Client: My target is the ribonuclease VapC from an unclassified Sphingopyxis, and the site is a mostly helical surface.

Target sequence: MTTVLDASAILALLLDETGSNIVLDQLADAHLSTVNMSEAIAKLAERGIGTGQVRRQIERLELHIHDFDADQAERAAALRPLTKPFGLSLGDRACLALAQRLGVPVLTSDRRMADAAPAADLQIDTIR

Starting minibinder, 75 residues: HLTPEERKLALKNIVGKSIRKNPEELKFLVEVLKERHGIEATPDEALKIIAEMSLKEFFSIVIEATRRVEEAKAQ

Computed backbone of the complex, before any changes:
Amino acid sequence: MTTVLDASAILALLLDETGSNIVLDQLADAHLSTVNMSEAIAKLAERGIGTGQVRRQIERLELHIHDFDADQAERAAALRPLTKPFGLSLGDRACLALAQRLGVPVLTSDRRMADAAPAADLQIDTIR
Amino acid sequence: HLTPEERKLALKNIVGKSIRKNPEELKFLVEVLKERHGIEATPDEALKIIAEMSLKEFFSIVIEATRRVEEAKAQ
Repeated sequence: MTTVLDASAILALLLDETGSNIVLDQLADAHLSTVNMSEAIAKLAERGIGTGQVRRQIERLELHIHDFDADQAERAAALRPLTKPFGLSLGDRACLALAQRLGVPVLTSDRRMADAAPAADLQIDTIR
Repeated sequence: HLTPEERKLALKNIVGKSIRKNPEELKFLVEVLKERHGIEATPDEALKIIAEMSLKEFFSIVIEATRRVEEAKAQ
């Protein structure tokens, strides 16, 4: 099934956290915004792991990686008033904007993102 | 279809195939395996051995090998 992953889903995979098996099940047709890629890299860099090393491993997963272009930026901006009550970041909205463009579900560990599903008119599934 | 463990192995093998195309990374991977686990192995053996490890340890070893490649290039 085609899905969009957020940073938390990628981290669950790389760190073998709860829900990693759900991410693995969807990996063959998974999509990732470069904004969420950046968030995942930054999070692991906080653990002392170099940004280049993390990027290389993410690229080896052979995901469909999408640049965050002007169209995606406009979509993410339009989501802000709809998702603000749920406290979603720009990175969260970039993930949702990609899912809107592709017409596919999101996988995340973030319950606040899942709670925003009706407001965003998206399917958002938690991995744990 | 595949069990969770079979999926993890398939992913580790995909990553391993990519590593095999980079001789310097493979060299450092062998060194990291020896340092952390005391296992002396050929490059092909090392890839098979780490594929049997947890996904967390697999990525930890691969990430360190990549770091050493970048460190060596910076000299």

Consultant: The site mixes leucines with charged and polar residues. All structures and outcomes here are computed, with no lab measurement behind them. Each step makes swaps in the template, meaning the best binder so far.

Client: Binder P4 touches target N21, and E70 hydrogen-bonds to target Q53. Is P4R+E70K bad news for binding?

Consultant: Yes, binding is predicted to weaken, and no reliable pose emerges. Added positive charge may suit this arginine-bearing site poorly.

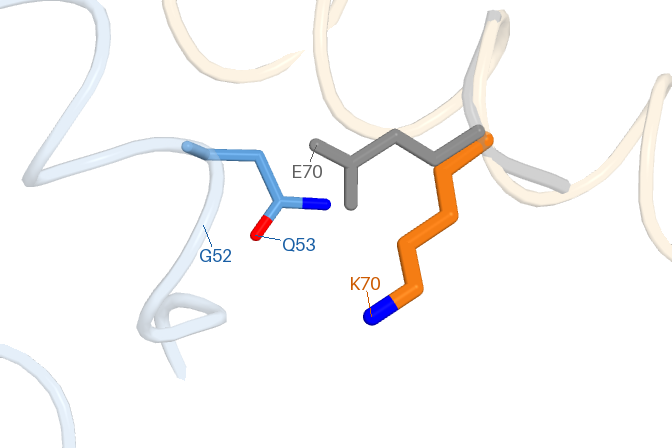
E70K overlaid on the earlier pose near target G52 and Q53, with the old side chain gray, the new orange and target residues blue. Only one of the repeated predictions is pictured each time, with dashes for its possible hydrogen bonds; a bond that most other predictions lack is treated as absent in the text.

Client: Binder E25 forms salt bridges with target R56 and R60, and L55 touches target D16. Does P4V+E25I+L55N make the association less stable?

Consultant: Yes, far less stable in the prediction, with no dependable pose. Losing the salt bridges could contribute.

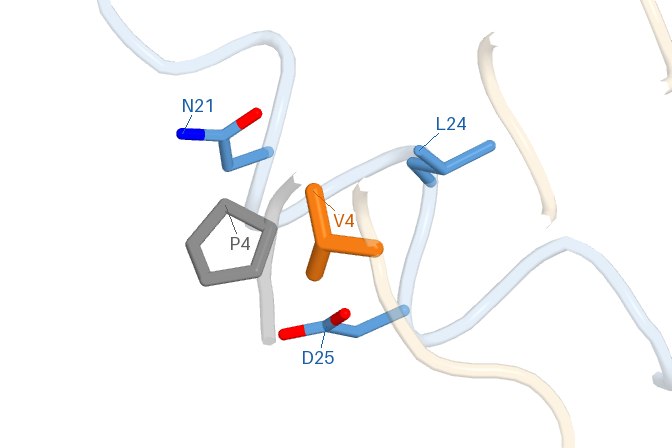
P4V near target N21, L24 and D25.

Client: Binder L11, on helix 1, nestles among target L13, L24, L27 and L61. What is expected of P4G+L11A+E25D?

Consultant: Binding is likely impaired, and the placement is uncertain. Alanine may be too small for that leucine patch, though the step doesn't isolate it.

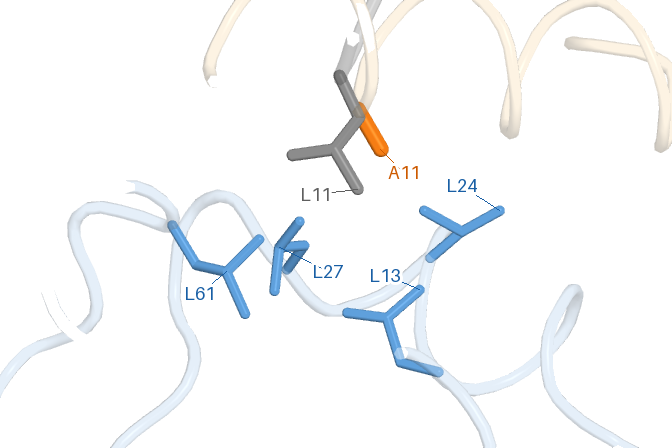
L11A with target L13, L24, L27 and L61.

Client: On binder helix 4, F59 meets target L14, and I63 meets target I49 and Q57. Would binding stay the same with E25D+F59Q+I63D?

Consultant: No, it is predicted to fall sharply, leaving no credible pose. Polar side chains probably cannot replace that hydrophobic packing.

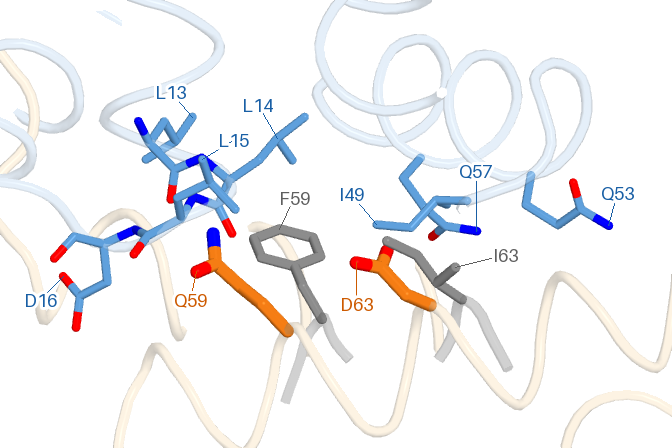
F59Q+I63D overlaid on the earlier pose near target L14, I49 and Q57.

Client: Binder K8 pairs with target D16 and touches target L24. How would K8A+E25A+E70M affect complex formation?

Consultant: It is predicted to be strongly disfavoured. The pose is unresolved, but removing three charged contact residues plausibly costs polar bonds.

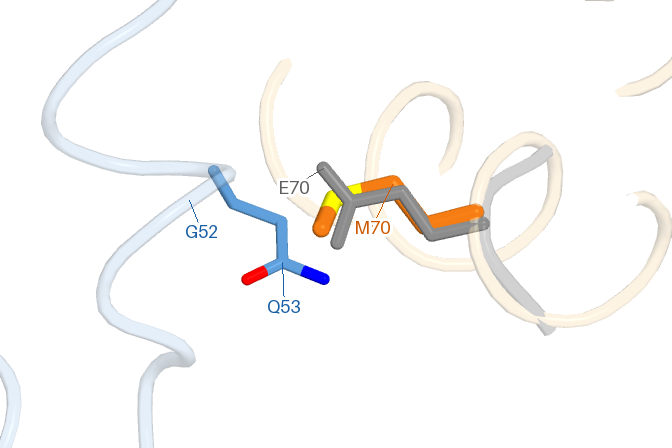
E70M overlaid on the earlier pose near target G52 and Q53.

Client: Binder A10 has no steady contact, I14 grazes target R60 and E62, and T66 touches target Q53 and R56 while hydrogen-bonding to Q57. Is A10K+I14D+T66D bad news?

Consultant: No, it's predicted to be good news, and becomes the template. Binder D66 and E70 both gain salt bridges to target R56, while K10 and D14 hold no steady contact. Charge pairing on helix 4 seems the likeliest reason.

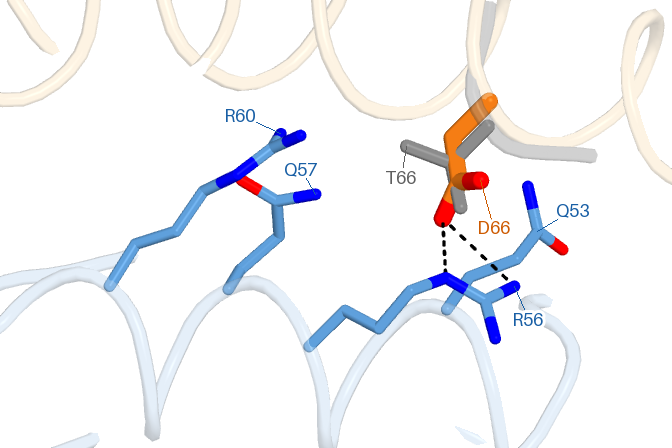
T66D with target Q53, R56, Q57 and R60.

Client: Binder E40 sits in a loop without steady contact, while I63 touches target I49 and Q57 and has a backbone hydrogen bond with Q53. Does E40D+I63M destabilize the association?

Consultant: No, the modelled association is more stable, so both swaps carry forward. M63 lies against target I49, Q53, V54 and Q57, perhaps because flexible methionine reaches further; D40 stays uninvolved. Binder D66 gains a hydrogen bond to target Q53, while E70 loses its salt bridge.

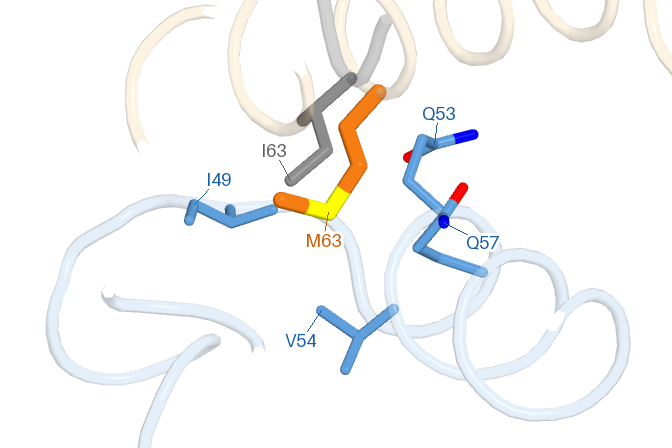
I63M with target I49, Q53, V54 and Q57.

Client: Binder L11 sits on the target's leucines, V15 on target R60 and E70 on target R56. What is the outlook for L11I+V15P+E70L?

Consultant: Binding is likely much impaired, with no trustworthy pose. Proline lacks a backbone hydrogen-bond donor and may disrupt helix 1.

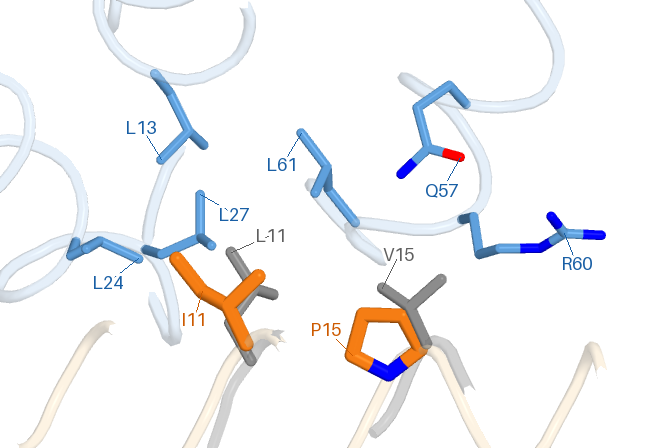
L11I+V15P overlaid on the earlier pose near target L24, L27, R60 and L61.

Client: Binder S18 hydrogen-bonds to target R60, while P4 and R67 touch target N21 and Q53, respectively. Would binding stay the same with P4T+S18R+R67L?

Consultant: Yes, about the same by prediction, so the template stays. R18 bonds to the backbone of target R60 and pairs with target E62, L67 keeps the old contact, and T4 nearly loses its own. An extra salt bridge need not bring a net gain.

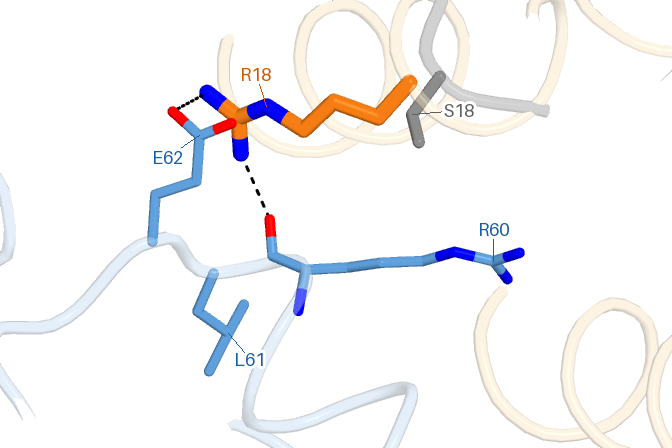
S18R with target R60, L61 and E62.

Client: Binder L11 still touches target L24, L27 and L61. What would L11A+R67Q+E70S do to complex formation?

Consultant: It is predicted to be heavily disfavoured. A11 only brushes target L24, whereas Q67 still touches target Q53, and S70 hydrogen-bonds to target Q53 and R56. That suggests lost hydrophobic packing is the main cost.

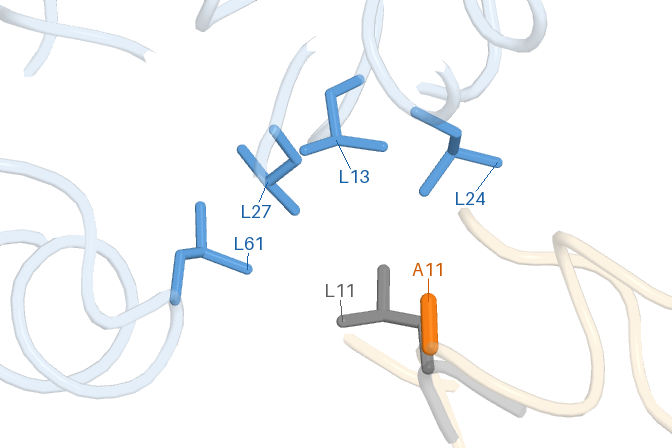
L11A beside target L13, L24, L27 and L61.

Client: Binder D66 bonds to target Q53 and R56, while L26 and V69 lack steady contacts. Is L26E+D66E+V69A bad news?

Consultant: Yes, very bad news for predicted binding. E66 keeps the salt bridge but loses the hydrogen bond to target Q53. The longer acid may fit poorly, or E26, still off the interface, may unsettle the binder's fold.

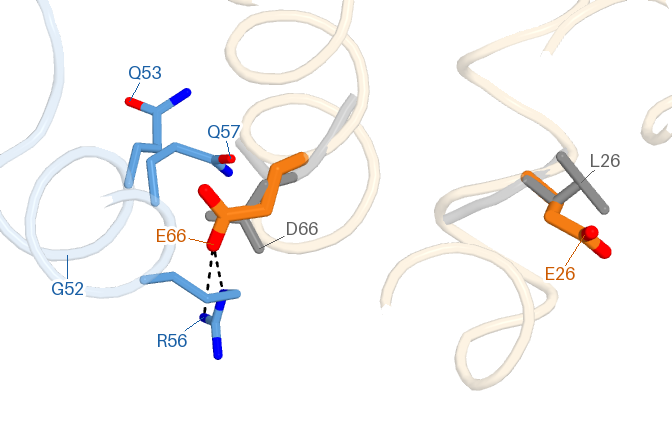
D66E+L26E with target Q53, R56 and Q57.

Client: Binder L9, V69 and E71 make no steady contact. Does L9K+V69A+E71A make the association less stable?

Consultant: No, it is predicted to be more stable, and this becomes the template. Binder E70 regains its salt bridge with target R56, but the swapped residues stay off the interface, so any effect seems indirect. V69A now looks a less likely culprit in the previous step.

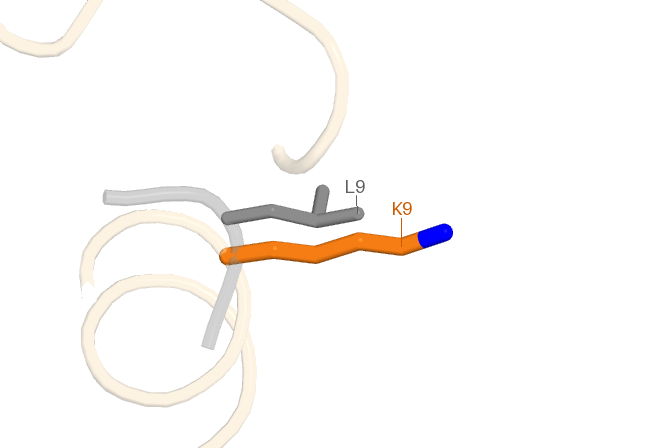
L9K, with no target residue close enough to draw.

Client: Binder R7 pairs with target D25 and touches L24, N22 has no steady partner, and F59 meets target L14. What is expected of R7F+N22Q+F59V?

Consultant: Binding is likely greatly impaired, with no settled pose. Losing either the salt bridge or the aromatic ring at 59 could explain it.

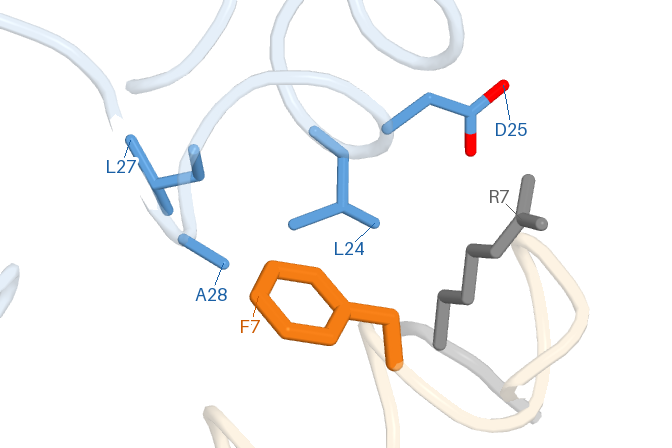
R7F near target L24, D25 and L27.

Client: Binder D14 and K21 lack steady contacts, and V62 skims target Q57 and R60. Would binding stay the same with D14I+K21A+V62L?

Consultant: No, it is predicted to rise greatly, giving a new template. I14 meets target L61, L62 rests on target Q57, and A21 grazes target R60. The pose shifts: binder L2 and K10 reach target L24, while R7 loses its salt bridge and L11 leaves target L61. Better hydrophobic coverage may outweigh those losses, though no single swap can take the credit.

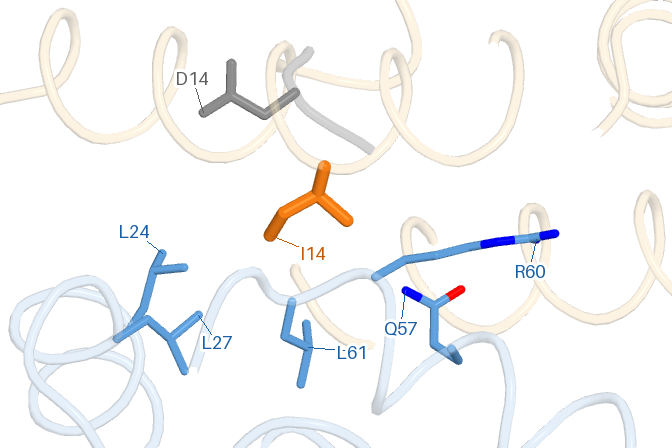
D14I with target L24, L27, R60 and L61.

Client: Binder F59 now contacts target L13, L14, Q57 and L61, M63 covers target I49, Q53, V54 and Q57, and A21 is near target R60. How would A21W+F59Y+M63T affect complex formation?

Consultant: It is predicted to be strongly disfavoured, without a reliable pose. Tyrosine may bury a hydroxyl among leucines, threonine may be too short, or tryptophan too bulky.

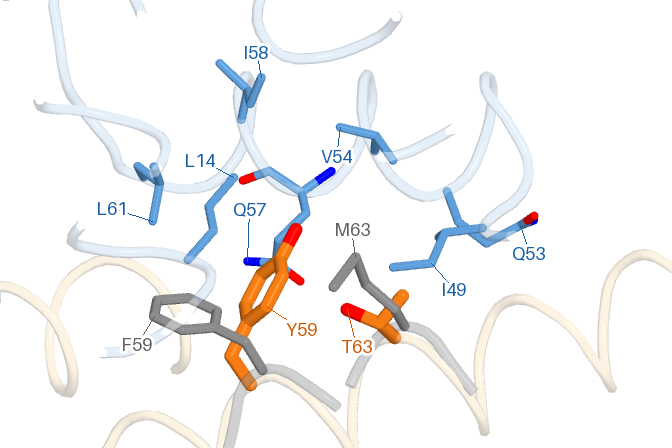
F59Y+M63T overlaid on the earlier pose near target L14, I49, V54 and L61.

Client: Binder E25 pairs with target R60, and M63 sits as before. Is E25K+M63Q bad news?

Consultant: Yes, predicted binding is far weaker. K25 puts a positive charge beside target R60, Q63 retains only target I49, and binder K17, L62 and D66 each lose a contact. Repulsion and poorer packing probably both matter.

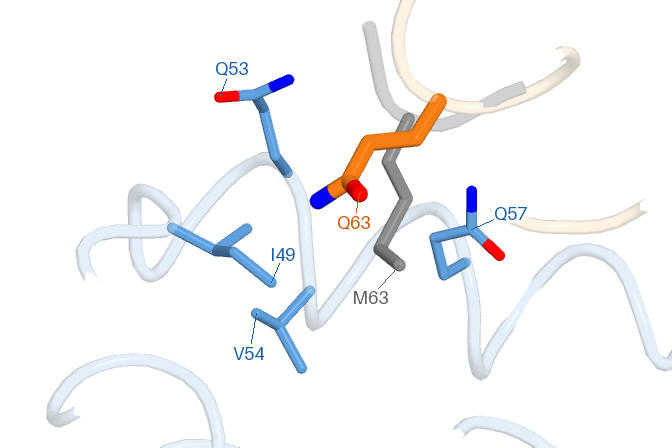
M63Q with target I49, Q53, V54 and Q57.

Client: Binder L62 and M63 both lean on target Q57. Does L62V+M63D destabilize the association?

Consultant: Yes, severely in the prediction, and no clear pose remains. Aspartate probably suits target I49 and V54 poorly, consistent with the other steps that made position 63 polar.

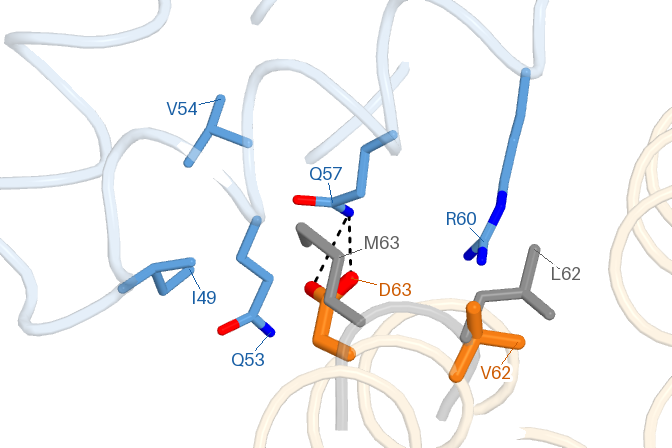
M63D+L62V with target I49, V54 and Q57.

Client: Binder N13 brushes target E62, K17 lies against target R60, and L62 against target Q57. What is the outlook for N13K+K17Q+L62T?

Consultant: Binding is likely much impaired. K13 and Q17 hold no steady contact, and T62 scarcely reaches target Q57. The pose shifts, restoring binder R7's salt bridge but pulling L2 and K10 off target L24. The lost packing may be responsible.

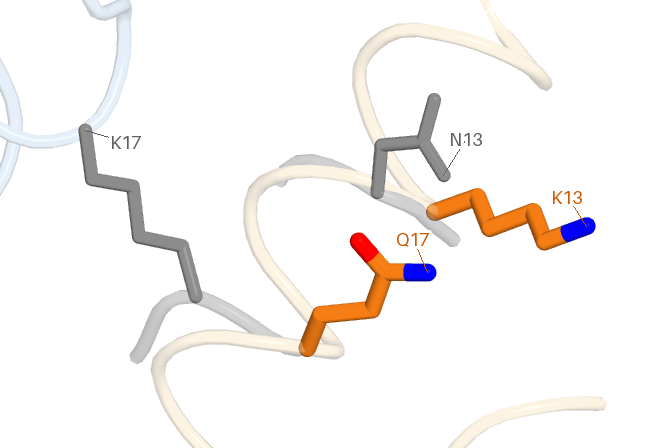
K17Q+N13K with the old binder overlaid on the new pose and no target residue close enough to draw.

Client: Binder R7 grazes target N21 and L24, and L55 touches target D16, S20 and L24. Would binding stay the same with R7M+L55M?

Consultant: No, it is expected to drop sharply. M7 gains packing against target L24, but M55 loses target S20. Binder L62, M63 and D66 also lose contacts, suggesting helix 4 sits less snugly.

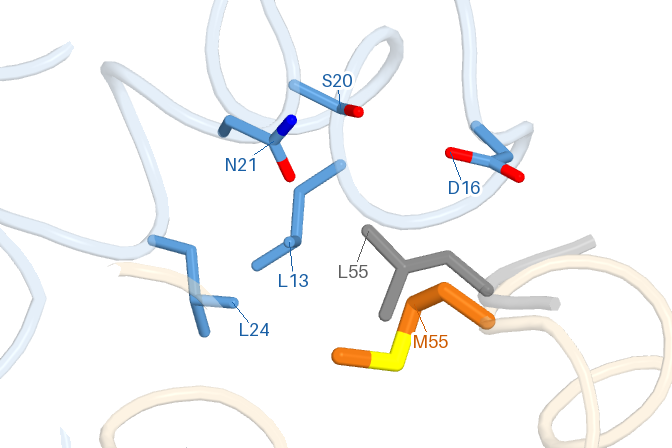
L55M with target D16, S20 and L24.

Client: Which design comes out best?

Consultant: The template formed by D14I+K21A+V62L, predicted to bind far better than the start. Position 14 is back to isoleucine, so its net swaps are L9K+A10K+K21A+E40D+V62L+I63M+T66D+V69A+E71A.

Final sequence: HLTPEERKKKLKNIVGKSIRANPEELKFLVEVLKERHGIDATPDEALKIIAEMSLKEFFSILMEADRRAEAAKAQ

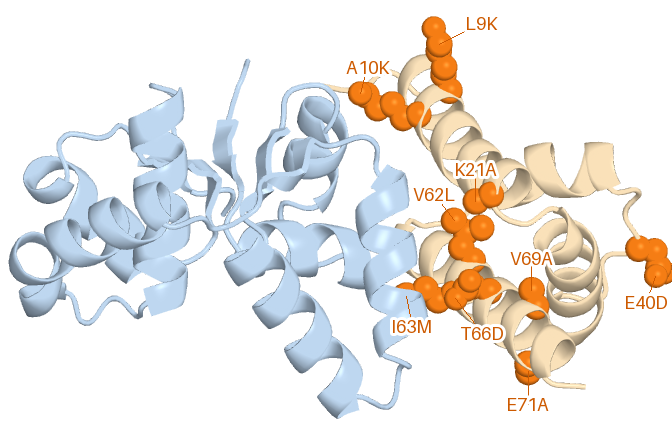
The final complex, with the target pale blue, the binder pale orange and side chains that differ from the start as orange spheres.

Client: What does this target want from a binder?

Consultant: The swaps came in groups, so individual preferences are inferences. The predictions favour sizeable hydrophobic side chains: binder L11, I14, L55 and F59 on the target's leucines, L62 against target Q57, and M63 reaching target I49 and V54. They also favour acids facing target R56 and R60, namely binder E25, D66 and E70, with K17 and S18 lying along target R60. Binder positions 4, 18 and 67 appear more tolerant.

They argue against shrinking the hydrophobic residues, making 59, 62 or 63 polar, reversing the charge at 25 or 70, and putting proline in the middle of helix 1.